# Editing a minibinder against a Streptomyces DUF6415 family natural product biosynthesis protein

Target sequence: MTVTAERRLNAGAIRRDFLDGLNAMTDARAEELRESLTGHIQALAPEVRALMPYMEPRRRQQAEHYLTRAAETLELSAAVTPLTPMGRTHYLAVSARALLALYRFPGFPETD

Starting binder: MKSSEKEFLERILELLKEVIQMYKKFLKYVKKEQKDGNGSKYTKEEIREAEEELKDAQAFYERIKRLL

Here is the predicted structure of the unmutated complex.
Amino acid sequence: MTVTAERRLNAGAIRRDFLDGLNAMTDARAEELRESLTGHIQALAPEVRALMPYMEPRRRQQAEHYLTRAAETLELSAAVTPLTPMGRTHYLAVSARALLALYRFPGFPETD
Amino acid sequence: MKSSEKEFLERILELLKEVIQMYKKFLKYVKKEQKDGNGSKYTKEEIREAEEELKDAQAFYERIKRLL
Repeated sequence: MTVTAERRLNAGAIRRDFLDGLNAMTDARAEELRESLTGHIQALAPEVRALMPYMEPRRRQQAEHYLTRAAETLELSAAVTPLTPMGRTHYLAVSARALLALYRFPGFPETD
Repeated sequence: MKSSEKEFLERILELLKEVIQMYKKFLKYVKKEQKDGNGSKYTKEEIREAEEELKDAQAFYERIKRLL
């Protein structure tokens, strides 16, 4: 692996994009953010998967769940569905939010 | 609201609730470490960002829930 696989993840930019996606007021804006959020999820997913061996068992199970949801979200984004552009973008935004949380905070003890 | 749209919003709320719980547990852990006099492996900036994200996630959760 070379520099092309280096981490280019900007947590602030990812957060700004999913917040913008949740607040999009037009289908056109939602579509623009859908592409950006798709890219963020595609970048986050392998990073989260790489962290999973170092996670507490319950966190790792949660990460697997979130990765499954993210894959589902990407399939919905690519397919013809009855969902509105905003609905698809909202799901992508929440999925990106979940993956970013795991990426940022993977290693703390699970407690009640 | 369409039946399928309502179901989709409920999926969003479920995932968002999980994110909220993760941040609540994280912040509880960090505050306990500070109270016990232990150093945190997370910076003040990371903790502040988590607090902000929790507030934003909770606000969005309530907004979506009102649509149902």

All structures and effects on binding reported here came from computational prediction rather than from experiments.

## Contacts near target F105 and R97

Introducing E46D was predicted to leave binding about the same as in the starting design. Binder E46, on helix 2, had only grazed target R104 and F105, and the shorter aspartate still grazed F105. Trimming so peripheral a side chain seemed to matter little, and the edit was not kept.

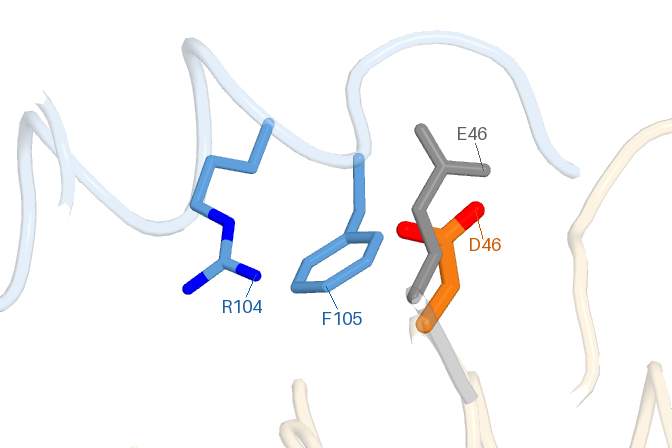
E46D near target R104 and F105, with the old side chain in gray, the new one in orange and target residues in blue. The close-ups each come from a single predicted structure, whose polar contacts are dashed; the text follows the consensus of the predictions, so the two can differ.

In silico, the F26Y mutant's affinity declined relative to the starting design. On helix 1, F26 had rested against target F105 and F108, whereas the mutant could not be placed reliably. The added hydroxyl may have been a poor match for this nonpolar patch.

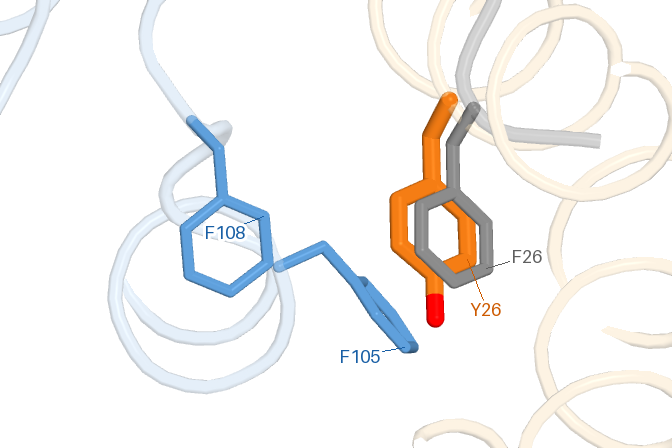
F26Y with target F105 and F108.

Scored A57Y. Predicted verdict: a large loss. The small A57 on helix 2 had lain just within reach of target R97. The tyrosine mutant gave no dependable model of the complex, perhaps because there was no room for a ring.

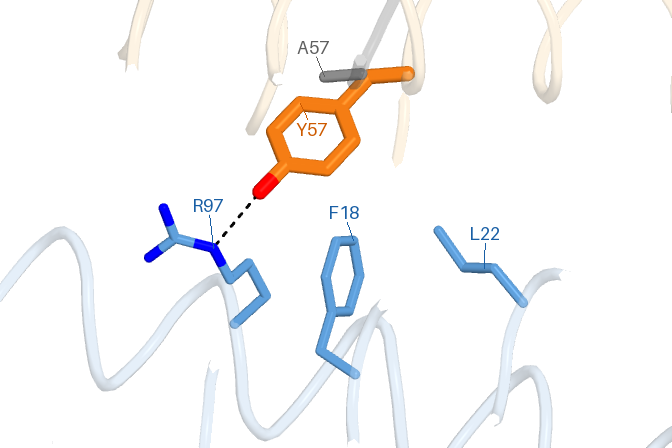
A57Y beside target F18, L22 and R97.

## Helix 1 and the acidic side of helix 2

Predicted binding by the F8L mutant surpassed that of the starting design, making it the best design so far. Near the start of helix 1, F8 had contacted target L76, L83, G87 and Y91. Leucine gave up L76 but held the others, and binder R11 settled against Y91. A smaller hydrophobic side chain may have let the helix seat more comfortably.

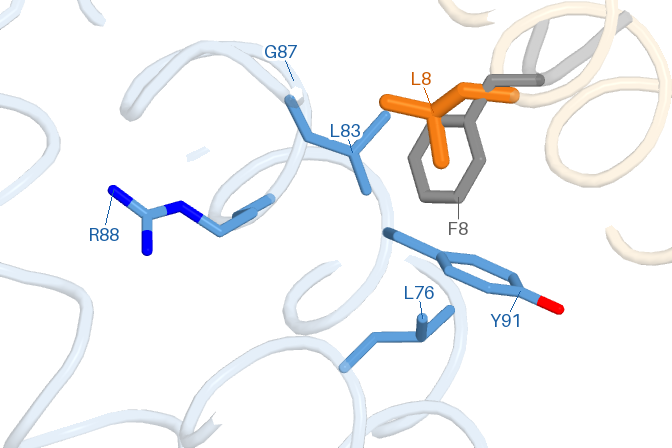
F8L among target L76, L83, G87, R88 and Y91.

Introducing D56E was expected to leave binding intact, and the edit was not adopted. The longer acid on helix 2 retained the salt bridge to target R15, added one to R97 and reached L19. Meanwhile, binder L15 lost target A98 and binder Y23 lost target F105, which may have offset the gains.

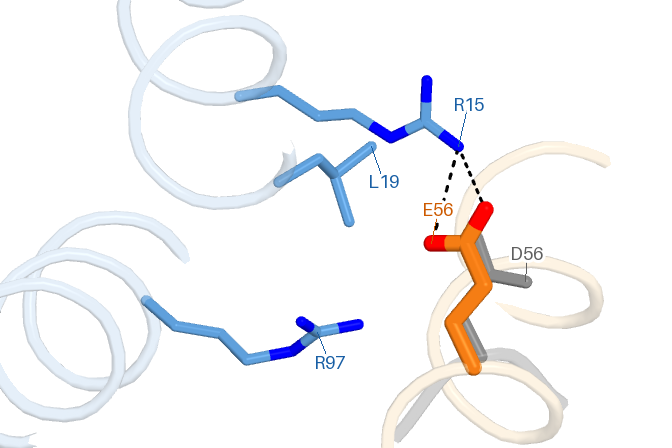
D56E with target R15, L19 and R97.

In silico, the L16Y mutant's affinity fell below that of the best design so far. L16, midway along helix 1, had leaned on target V94, and tyrosine reached target L22 as well. However, neighbouring binder L15 left target S95 and A98 and met Y91, suggesting that the ring disturbed the fit of the helix.

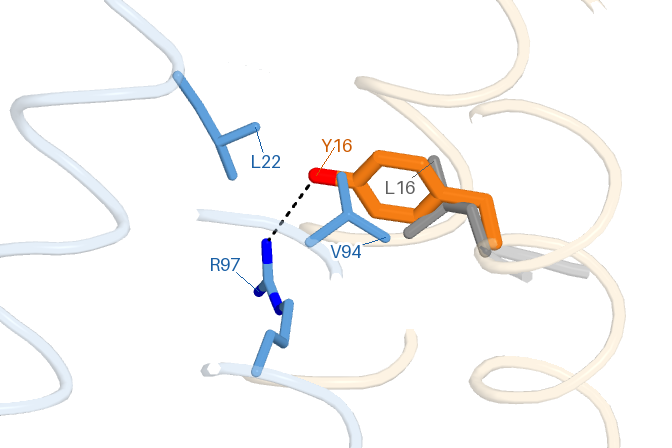
L16Y near target L22, V94 and R97.

Scored L8R. Predicted verdict: a large loss. Of leucine's partners, target L83, G87 and Y91, arginine retained only G87, and binder L15 again came away from target S95 and A98. A charged side chain probably suited this hydrophobic site poorly.

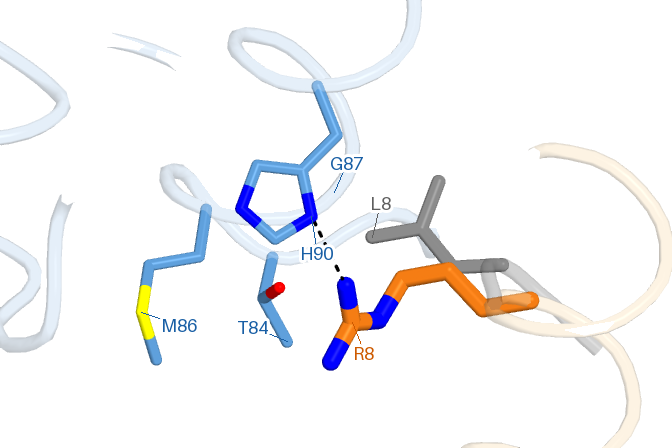
L8R with target T84, M86, G87 and H90, the old binder overlaid on the new pose.

Modelled binding by the V19T mutant exceeded that of the best design so far, and the edit was carried forward. V19 on helix 1 had sat against target R97 and A98, while the similarly sized threonine instead showed a hydrogen bond from its backbone to target Y66. Binder I12 gained contact with target V94 as binder L16 lost it, and binder Y42 bonded to the backbone of target G107. The benefit may have come from this wider readjustment.

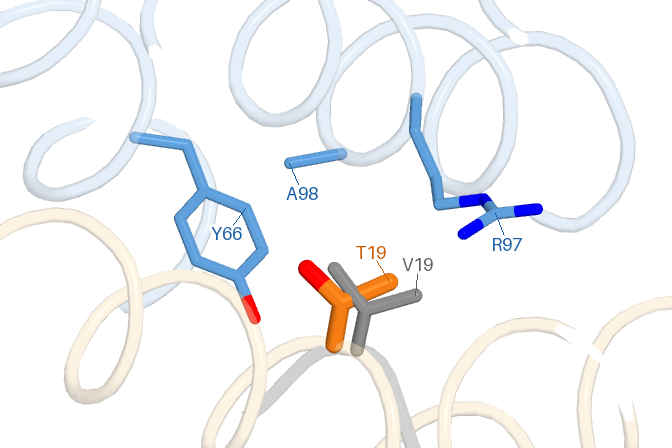
V19T among target Y66, R97 and A98.

## Along the target helix bearing H90, Y91 and R97

Introducing K28H and F60Y together was predicted to leave binding much as it was, and neither edit was kept. On helix 1, K28 had hydrogen bonded to the backbone of target D112, whereas histidine merely brushed T111. On helix 2, Y60 preserved the phenylalanine's contacts with target L22 and H90, lost V94 and added a hydrogen bond to H90. The edits could have been individually harmless or could have cancelled out.

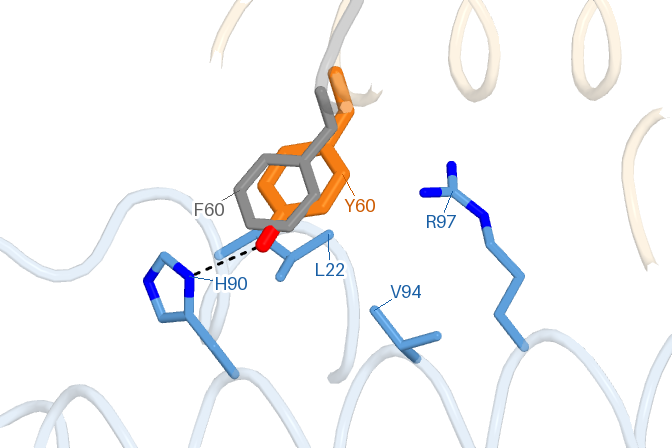
F60Y with target L22, H90, V94 and R97.

In silico, the affinity of the L16F and E49L double mutant declined sharply relative to the best design so far. Binder L16 had been only lightly touching target V94 and R97, and E49 on helix 2 had formed a salt bridge with target R104. No trustworthy placement emerged for the mutant. Either the new bulk or the missing charge could have been responsible.

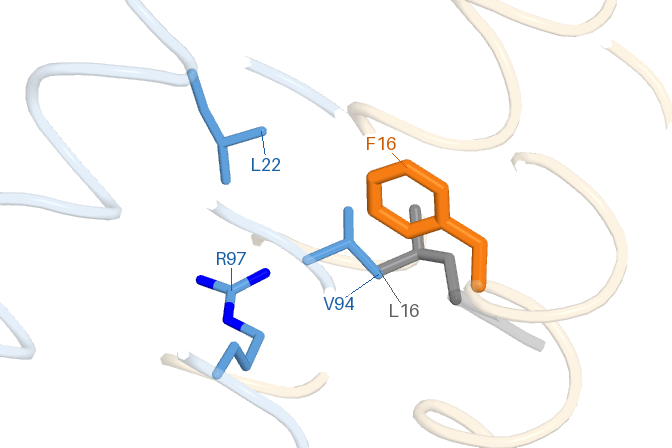
L16F near target L22, V94 and R97.

Scored R11P. Predicted verdict: a loss. Proline stayed against target Y91 but could not replace the arginine's salt bridge with target E72, and binder L8 slipped off target G87 and Y91. Proline lacks the backbone NH needed for helical hydrogen bonding, so it may also have distorted helix 1.

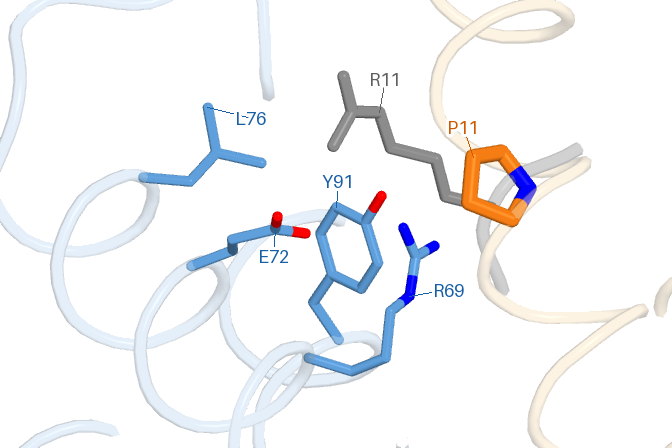
R11P with target R69, E72, L76 and Y91.

Predicted binding by the L8K mutant trailed far behind that of the best design so far. Lysine still lay against target L83 and Y91 and lost only G87, a change too modest to explain the drop alone. As with arginine, the likely cost was a positive charge in nonpolar surroundings.

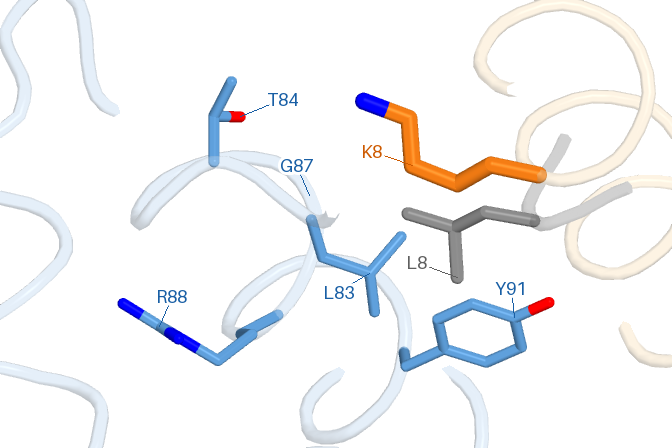
L8K among target L83, T84, G87, R88 and Y91.

Introducing I12F was predicted to lower binding greatly. I12 on helix 1 had nestled among target H90, Y91 and V94, but phenylalanine reached only Y91. Binder L8 also lost target G87, and binder R11 lost target Y91. The rigid ring apparently did not fit where the branched aliphatic side chain had.

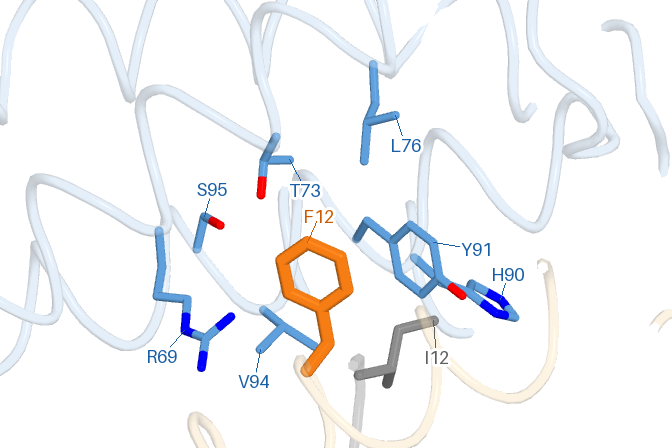
I12F with nearby target residues, including H90, Y91 and V94.

In silico, the A57V mutant's affinity fell far below that of the best design so far. Valine made fuller contact with target R97 than alanine had, but the binder lost contacts from R11 to target E72, from I12 to target V94 and from Y42 to target G107. Even a little extra bulk on helix 2 seemed enough to shift distant parts of the interface.

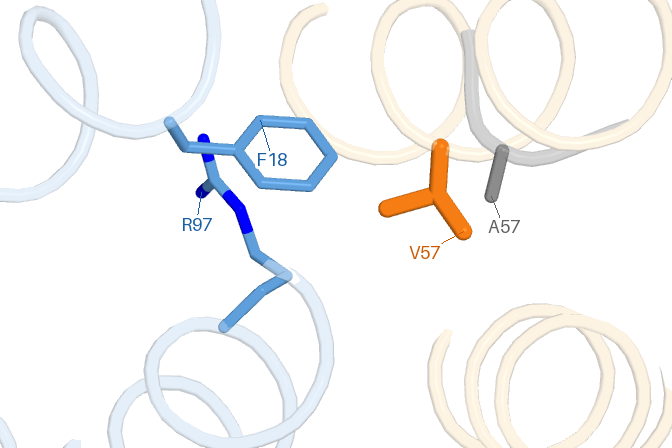
A57V beside target F18 and R97.

## The target's arginines and aromatic patch

Scored E14R with L16D. Predicted verdict: a gain, and both edits entered the best design so far. D16 turned a marginal contact into a salt bridge with target R97. R14, also on helix 1, did the opposite, replacing a salt bridge to target R69 with a close approach of like charges. The aspartate looked the more plausible contributor, but neither edit was tested alone.

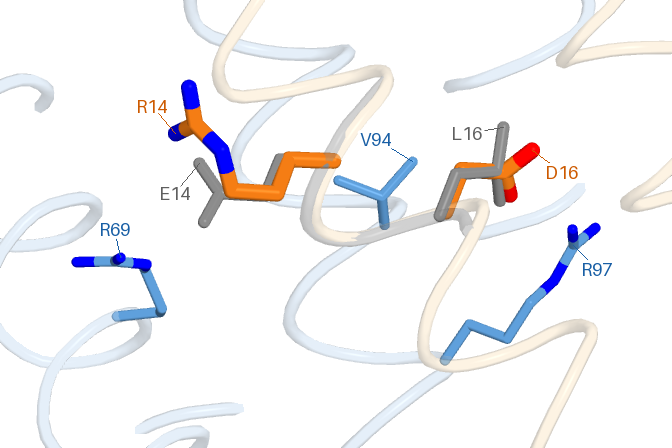
L16D and E14R with target R69, V94 and R97.

Predicted binding by the E52Y and A57R double mutant fell far short of the best design so far. On helix 2, E52 had paired with target R15 and A57 had rested against target R97, but the mutant's position on the target was uncertain. Removing an acid and adding a base probably disfavored this arginine-rich surface. Blame could not be divided, although the result echoed the other enlargements of A57.

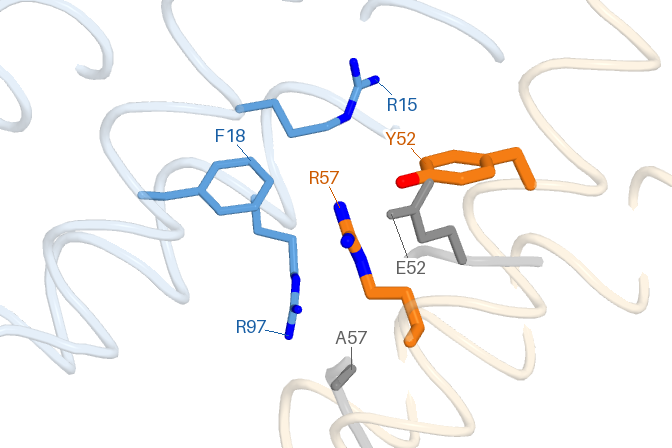
A57R and E52Y near target R15, F18 and R97.

Introducing M22F was predicted to raise binding, and this mutant became the best design so far. M22 on helix 1 had contacted target Y66, A101 and L102. Phenylalanine let go of Y66, held A101 and L102, and extended to R59, F105 and F108, apparently filling out the aromatic patch beside binder F26. Binder L15 regained target A98, while binder T19 lost its backbone hydrogen bond to target Y66.

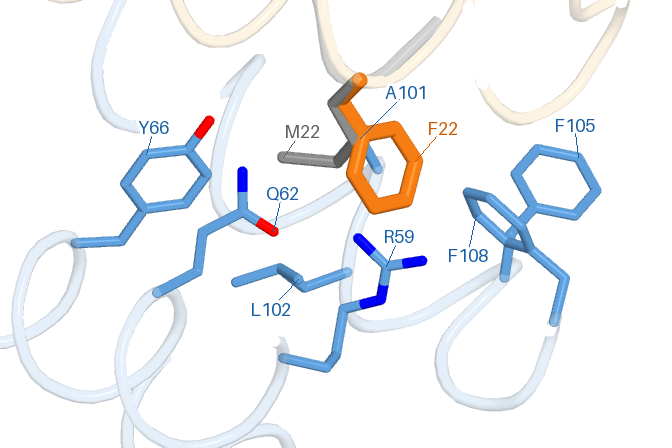
M22F among target R59, Q62, Y66, A101, L102, F105 and F108.

## Helix 1 near target L83

In silico, the affinity of the L8I and D16S double mutant was on par with the best design so far, which was retained. Isoleucine touched target L83 but no longer G87 or Y91, and serine had no lasting contact in place of the salt bridge to target R97. These losses did not explain the level outcome, and they cast doubt on how much that salt bridge mattered.

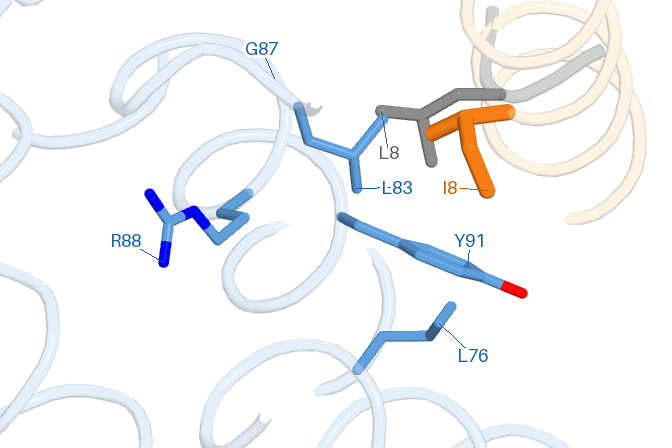
L8I with target L76, L83, G87, R88 and Y91.

Scored S4L. Predicted verdict: neutral, and the edit was not kept. At the tip of helix 1, serine had skimmed target L83, and leucine did little more than skim P82 and L83. The position was probably too peripheral for a hydrophobic side chain to help.

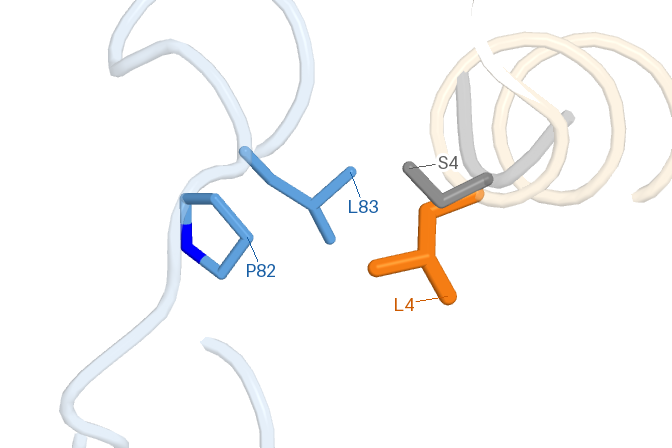
S4L near target P82 and L83.

## The resulting design

The best design overall carried F8L, E14R, L16D, V19T and M22F. It was predicted to bind far better than the starting design, with a confidently modelled interface.

Final binder: MKSSEKELLERILRLDKETIQFYKKFLKYVKKEQKDGNGSKYTKEEIREAEEELKDAQAFYERIKRLL

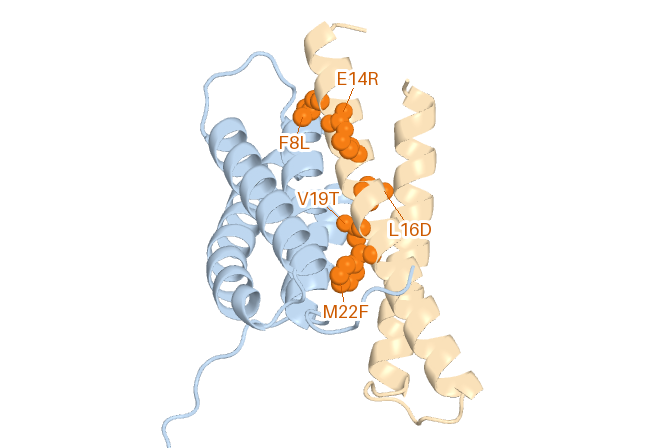
The whole final complex, with the target in pale blue, the binder in pale orange and side chains that differ from the start as orange spheres.

## What this target wants from a binder

The predictions favored an aliphatic stretch on helix 1, with binder L8 against target L83, G87 and Y91, binder I12 against target H90, Y91 and V94, and binder L15 against target Y66, V94, S95 and A98. Further along they favored aromatics, with binder F22, Y23, F26, Y29 and Y42 covering the target patch formed by A101, L102, F105, F108 and P109. Threonine was preferred to valine at binder position 19.

Complementary charges surrounded these contacts in the final model. Binder D16, E49, E53 and D56 met target R15, R97 and R104, while binder R11, K25 and K28 met target E72, E110 and D112. On helix 2, A57 sat beside target R97, and F60 lay against target L22, H90 and V94.

The predictions argued against positive charge at binder position 8, proline at 11, an aromatic ring at 12 or 16, tyrosine at 26 and side chains larger than alanine at 57. Extra contacts at the edited residue did not reliably improve predicted binding, so an edit was best judged by what it did to the whole interface.